# Reviewing a minibinder against an HPF/RaiA family protein

The binder covers a patch of β-strands on the target, along with neighbouring loops and part of a helix. The surface mixes aromatic and aliphatic side chains with positive charges and exposed backbone. The target is an HPF/RaiA family ribosome-associated protein from Thalassotalea euphylliae, and the binder is a 68-residue minibinder that meets it with two helices.

Target sequence: MKCFIHANNVQLTRGFRAQIANRIKSALCRVEAKVKFVVVSFQDINGLRGGKDKQCKLKIVVDGVSNVQIVDAQSTPQAAFGLALGRSKRALTERIKKPMRHYKKARSKVREDMTELTAEPA

Starting binder: HNPHKIIALIFIKILIKIVNRLIEYGLDYLEYLVKNGEKDTKPLERIIEILQEIQMFLQDLEQEIKSQ

The two are predicted to dock like this:
């Protein structure tokens, strides 16, 4: 699963960058096949003293459905990321679940080759 | 109050902003390609990864100069 992390006016340690990648892989492992890539963006949205001025925007680019994008702002980048990740996982799970309503046609279509590795067209 | 340090920091900040814009542009284009079914996105992914390495290097350099 490809994950891109960048920051604008926010310092991220290399340790935190590694933690972000690991937490995303762990949180999304069950839907990894549907995820094209993830973007985690941080910025300082206010610059004023105190408050929840560290914004984390988490975008999950997904195959077959619209992207999931969650924005959360907290006093630290770590808190903003944690809350955004939890909300994005829930939102992605719900988005994938909804296309499954009355999915009889799709199950019939793939019943004969569902257990085989299907190569993407070259 | 070292004017060479100040000039170096301004230049590095400009480079960081330029690289950040290139990363954002590349990620927007990558999303466009994957949503339109393009299968060979590895070269673009690699370019974005290189830009991120450059950004991290520039951010580290900025901190090094500030600490001098």
């Amino acid at each position: 699963m490809k994950c891109f992390i960048h920051a604008n006016n926010v310092q991220l340690t290399r340790g935190f960058r590694a933690q972000i990648a690991n937490r995303i892989k762990s949180a999304l492992c069950r839907v990894e096949a549907k995820v094209k890539f993830v973007v985690v963006s941080f910025q300082d949205i206010n610059g004023l003293r105190g408050g929840k001025d560290k914004q984390c925007k988490l975008k999950i680019v997904v195959d077959g459905v619209s992207n999931v994008q969650i924005v959360d702002a907290q006093s630290t980048p770590q808190a903003a990321f944690g809350l955004a990740l939890g909300r994005s996982k829930r939102a992605l799970t719900e988005r994938i679940k909804k296309p499954m309503r009355h999915y009889k046609k799709a199950r019939s279509k793939v019943r004969e080759d569902m257990t085989e590795l299907t190569a993407e067209p070259a | 109050h070292n004017p060479h340090k100040i000039i170096a920091l301004i230049f590095i900040k400009i480079l960081i902003k330029i690289v950040n814009r290139l990363i954002e542009y590349g990620l927007d284009y990558l999303e466009y390609l994957v949503k339109n079914g393009e299968k060979d996105t590895k070269p673009l992914e690699r370019i974005i990864e290189i830009l991120q390495e450059i950004q991290m290097f520039l951010q580290d350099l900025e901190q090094e100069i500030k600490s001098q």

All structures and outcomes here come from computation, and none is measured in the laboratory. Each design alters the current lead, initially the starting binder, and is compared with it. Changes come in groups, so explanations are inferences. Residues belong to the binder unless marked as the target's.

## K35→L, E49→Y, Q59→Y

This design performs on a par with the starting binder in silico and is not kept. In the first helix, L35 gives up lysine's hydrogen bonds to target N67 and the backbone of target V62 and V65. In the second, Y49 trades a salt bridge with target K2 for packing against target F4. Y59 bonds to the backbone of target A7 and N9 instead of target R17. Gains and losses may cancel.

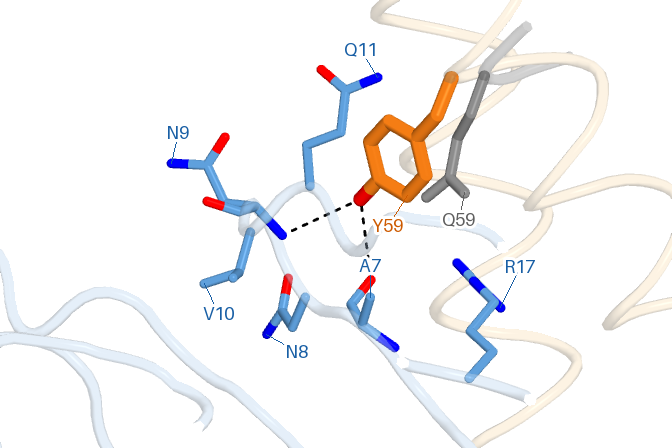
Q59→Y near target A7, N9 and R17, with the old side chain gray, the new one orange and target residues blue. Dashes in these pictures mark polar contacts in a single prediction; the text goes by what most predictions agree on, which may be fewer bonds.

## L30→A, K35→I, E62→H, Q63→V

Together, these changes underperform in silico. A30 still meets target F37 but is too short to reach target F4, while I35 cannot make lysine's hydrogen bonds. H62 and V63, late in the second helix, have no lasting target contact, so the first-helix losses are the likelier cause.

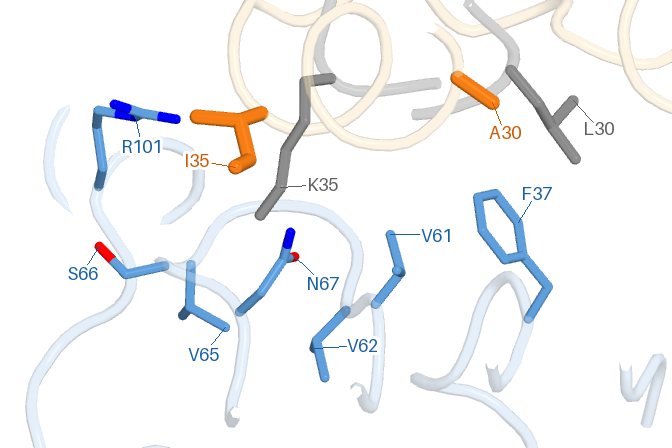
K35→I and L30→A beside target F37, V62, V65 and N67.

## E24→D, L30→V, E45→D, E62→Y

Again the starting binder stays, as this design underperforms in silico. V30 and D45 both lose contact with target F4. D24 gains a hydrogen bond to target H6, and D45 takes over E49's salt bridge with target K2, while Y62 stays clear. These polar contacts apparently cannot compensate for leaving the aromatic ring less covered.

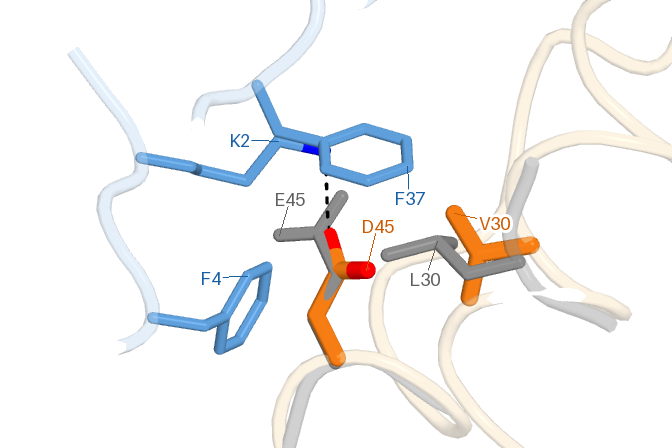
E45→D and L30→V with target K2, F4 and F37.

## E24→F, D28→S, Q63→R

This combination outperforms the starting binder in silico and becomes the current lead. The longer R63 hydrogen-bonds to target Q11, a loop residue that glutamine only grazes. F24 has less contact with target H6 than glutamate does, and position 28 remains off the interface. The new bond is a plausible contributor, though no variant isolates it.

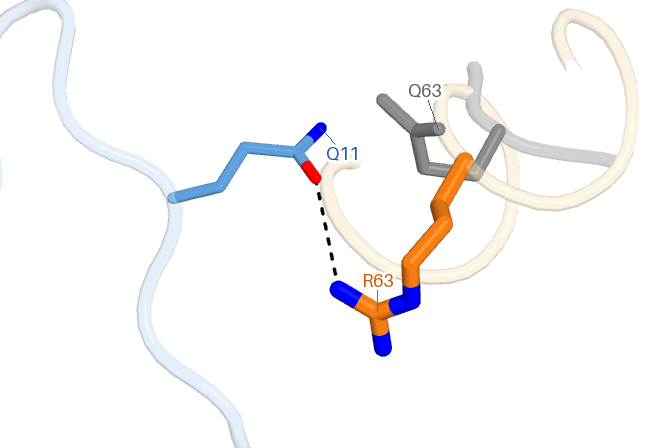
Q63→R next to target Q11.

## E31→N, E49→D, E62→Y

The resulting design underperforms the current lead in silico. Neutral N31 keeps a hydrogen bond to target N67 but loses the salt bridge with target K59 and the packing against target V61. D49 preserves its charge pairing with target K2, whereas Y62 drops the bond that E62 makes to target Q11 in the lead.

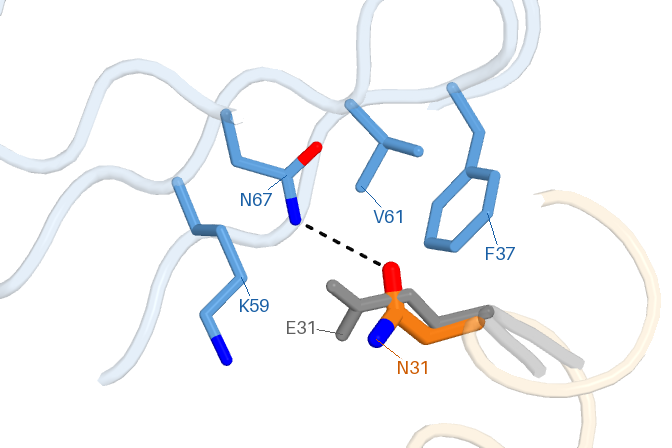
E31→N among target F37, K59, V61 and N67.

## I23→Y, K35→M, D60→N

In silico, this set underperforms by a wide margin. Y23 rests against target H6 as isoleucine does, but nearby N20 loses hydrogen bonds to target H6 and A7. M35 lacks the amine that bonds to the target loop, and N60 forfeits a salt bridge with target R14. The cost may be spread across these sites.

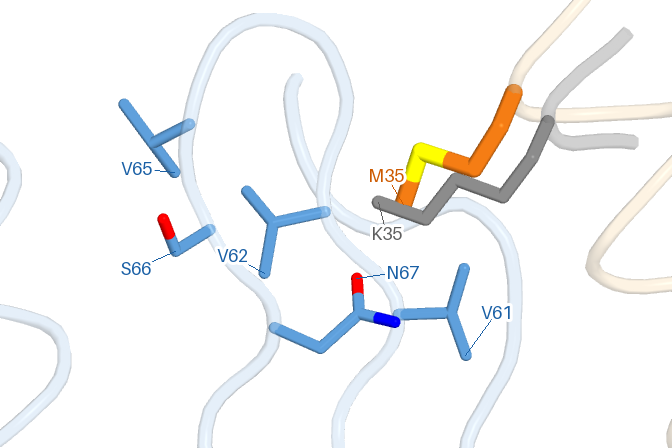
K35→M facing target V62, V65 and N67.

## F24→Y, K35→M, E62→L

These changes also underperform in silico. Y24 makes fuller contact with target H6, but M35 again loses its bonds to the target loop, and L62 cannot hydrogen-bond to target Q11. Greasy side chains seem a poor match for these polar partners.

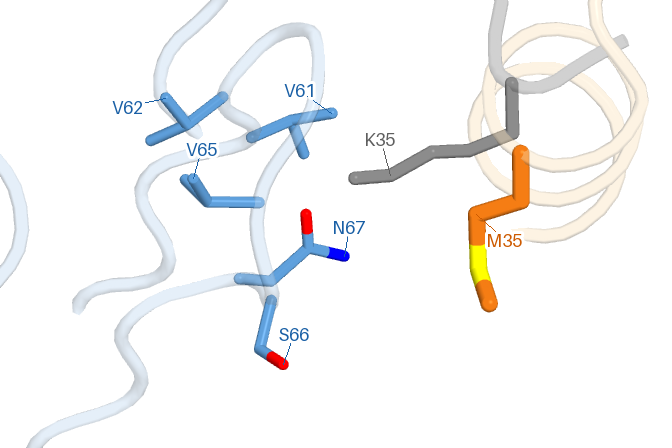
K35→M alongside target V61, V62, V65 and N67.

## I23→N, F24→Q, F57→Q

With three hydrophobic residues turned into amides, the design underperforms in silico. N23 and Q24 both lie against target H6, and position 57 still only brushes target R14. These contacts do not explain the result, although Q55 and Q59 lose hydrogen bonds to target R17 and V10, respectively.

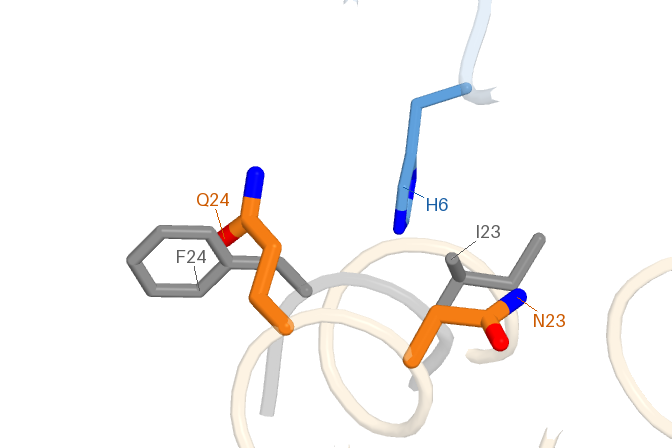
I23→N and F24→Q around target H6.

## E31→D, Q52→N, R63→K

Conservative as they are, these changes underperform heavily in silico. D31 retains glutamate's contacts. N52 keeps a hydrogen bond to the backbone of target I5 but no longer reaches target F4, and K63 loses target Q11. N20 also sheds bonds, so shorter side chains may disturb the wider fit.

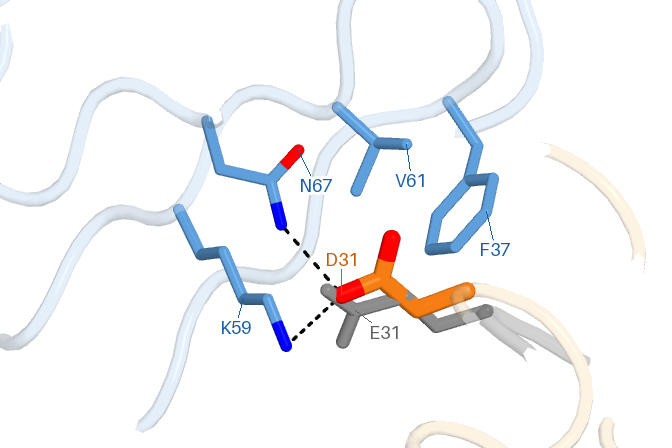
E31→D with target F37, K59, V61 and N67.

## L30→Q, K35→A, Q59→V, R63→K

Here the design greatly underperforms in silico. Its placement on the target is too uncertain to describe new contacts. The changes remove a leucine that covers target F4 and F37, plus hydrogen-bonding side chains at both ends of the interface, which may be too much to lose at once.

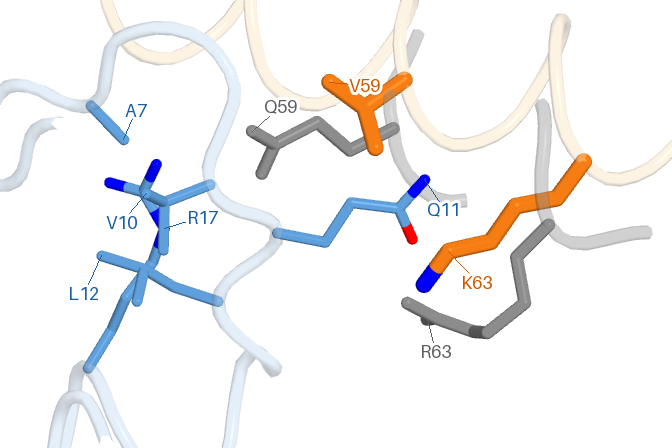
Q59→V and R63→K with target V10, Q11 and R17.

## I6→E, Q52→I, D60→Q

This design outperforms in silico and takes over as the current lead. I52 gives up the bond to target I5's backbone and sets a hydrocarbon side chain against target F4 and H6, plausibly a better match for those rings. E6 is away from the interface. Q60 loses the salt bridge with target R14, which is therefore dispensable in this combination.

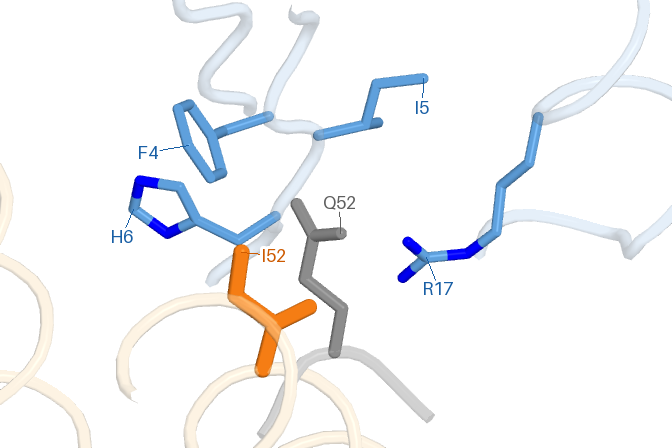
Q52→I beside target F4, I5 and H6.

## L27→I, E31→R, K35→R

These first-helix changes underperform severely in silico. R31 puts a positive charge beside target K59, turning attraction into likely repulsion. I27 keeps target V39 but loses target F4. R35 preserves lysine's charge yet only skims the target loop, suggesting that shape matters there too.

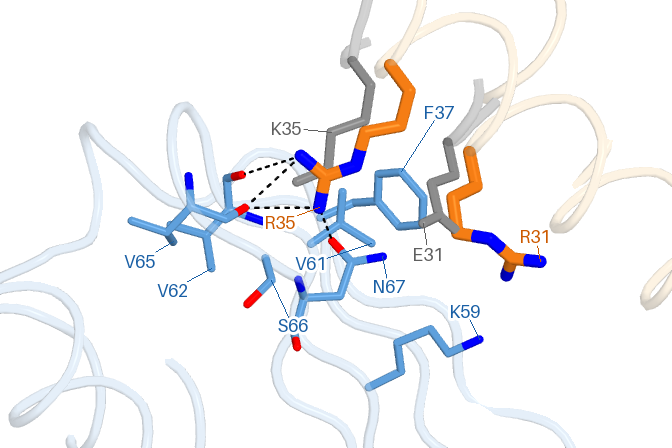
E31→R and K35→R near target K59, V62, V65 and N67.

## E49→M, Q55→L, M56→Q

The design comes out level in silico, leaving the current lead in place. M49 lies against target K2 and F4, perhaps offsetting its lost salt bridge. L55 remains marginal to the interface, and Q56 touches target R17 much as methionine does.

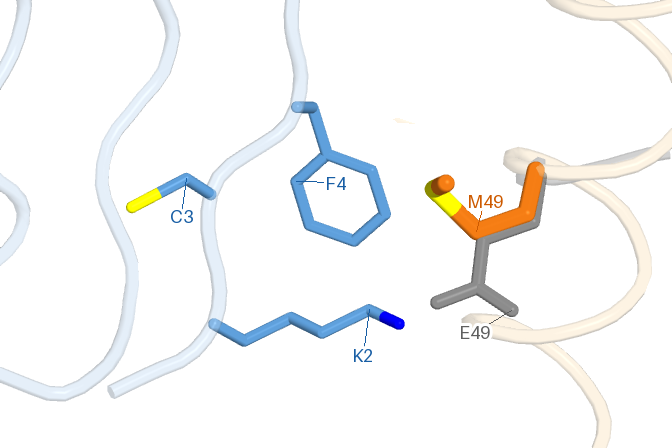
E49→M by target K2 and F4.

## K13→R, Q55→S, M56→E, S67→A

Combined, these changes outperform in silico and are carried forward as the current lead. E56 turns simple packing against target R17 into a salt bridge, a natural fit for that positive side chain. S55 only grazes target H6, and R13 and A67 make no lasting contact. N20 and Q59 also gain hydrogen bonds, to target H6 and N9 respectively, so the credit may be shared.

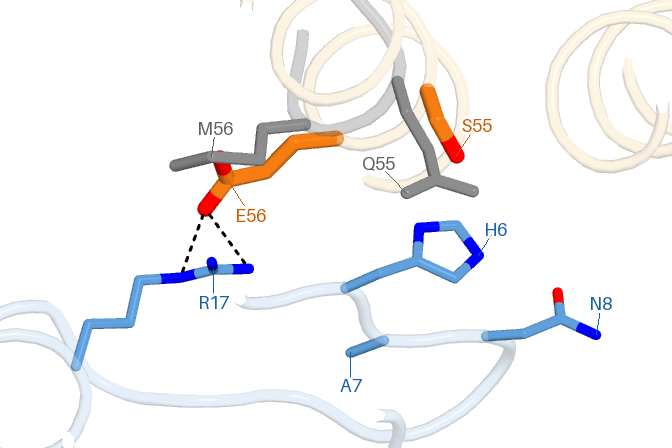
M56→E and Q55→S with target H6, A7, N8 and R17.

## P3→A, I52→Q, Q60→D, R63→Q

A large drop follows: this design underperforms in silico. Q52 regains the bond to target I5's backbone but places a polar group beside target F4 again. Q63 largely loses arginine's contact with target Q11, D60 does not recover its salt bridge, and A3 is off the interface. The result fits a preference for I52 and R63 without separating them.

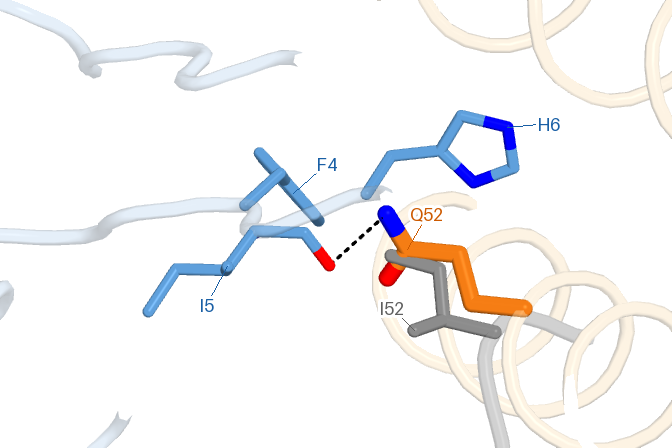
I52→Q next to target F4, I5 and H6.

## L30→Y, E31→F, V34→E

This group strongly underperforms in silico. Y30 keeps both of leucine's aromatic partners. F31 still meets target F37 and V61 but can neither pair with target K59 nor hydrogen-bond to target N67. E34 loses target K36 and brings a charge against target F37, probably a poor substitute for valine.

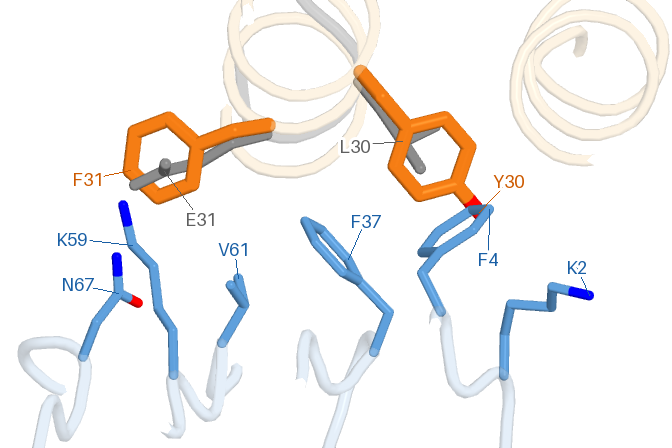
E31→F and L30→Y among target F4, F37, K59 and N67.

## E31→W, E45→I, R63→A

Compared with the current lead, this design underperforms substantially in silico. Bulky W31 reaches target M114 but loses target K59 and F37, and K35's bond to target N67 disappears. I45 retains contact with target K2 and F4, while A63 cannot reach target Q11. The added bulk apparently does not replace the lost interactions.

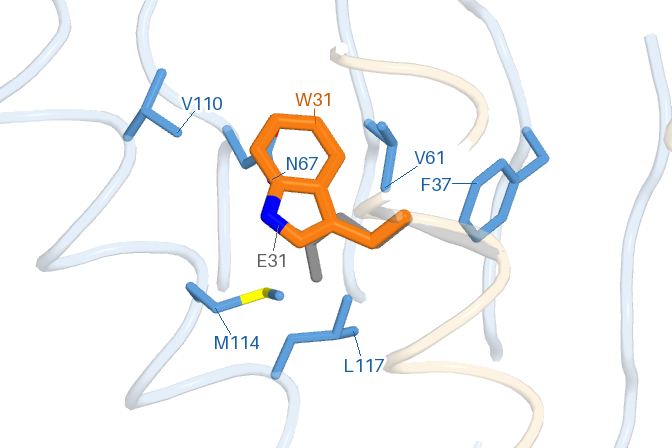
E31→W with target F37, V61, N67 and M114, the old binder overlaid on the new pose.

## What the predictions favor

The best design combines E24→F, D28→S and Q63→R with I6→E, Q52→I and D60→Q, followed by K13→R, Q55→S, M56→E and S67→A. It far outperforms the starting binder in silico, and its interface is predicted with confidence.

Final binder: HNPHKEIALIFIRILIKIVNRLIFYGLSYLEYLVKNGEKDTKPLERIIEILIEISEFLQQLEREIKAQ

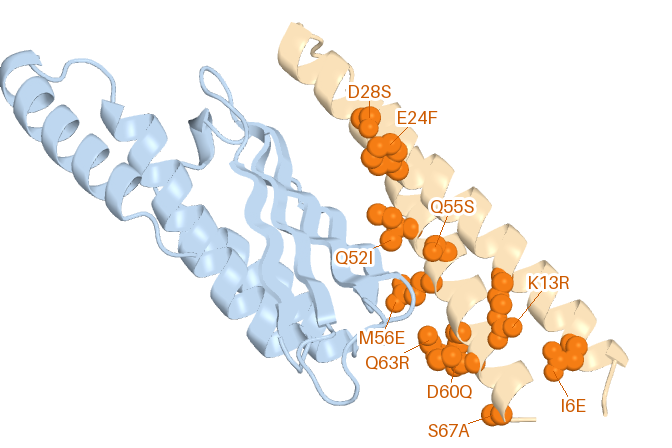
The final complex, with the target pale blue, the binder pale orange and side chains that differ from the start shown as orange spheres.

The predictions favor a hydrophobic centre: L27, L30, I48 and I52 around target F4, L30 and V34 against target F37, and I23 against target H6. Position 49 is more forgiving, with tyrosine and methionine both appearing in designs that hold level.

Around this centre, they favor polar side chains with the right charge and reach. E31 pairs with target K59 and bonds to target N67, and every design replacing it underperforms. K35 bonds to the adjacent target loop, and its loss is tolerated in only one combination. Toward the other end, E56 pairs with target R17, N20 bonds to target H6 and N8, Q59 bonds to the backbone of target A7 and N9, and R63 reaches target Q11.

Subject to the caveat that no change is tested alone, the predictions argue against uncovering target F4, placing positive charge beside target K59, exchanging E31 for aromatic bulk, or shortening R63.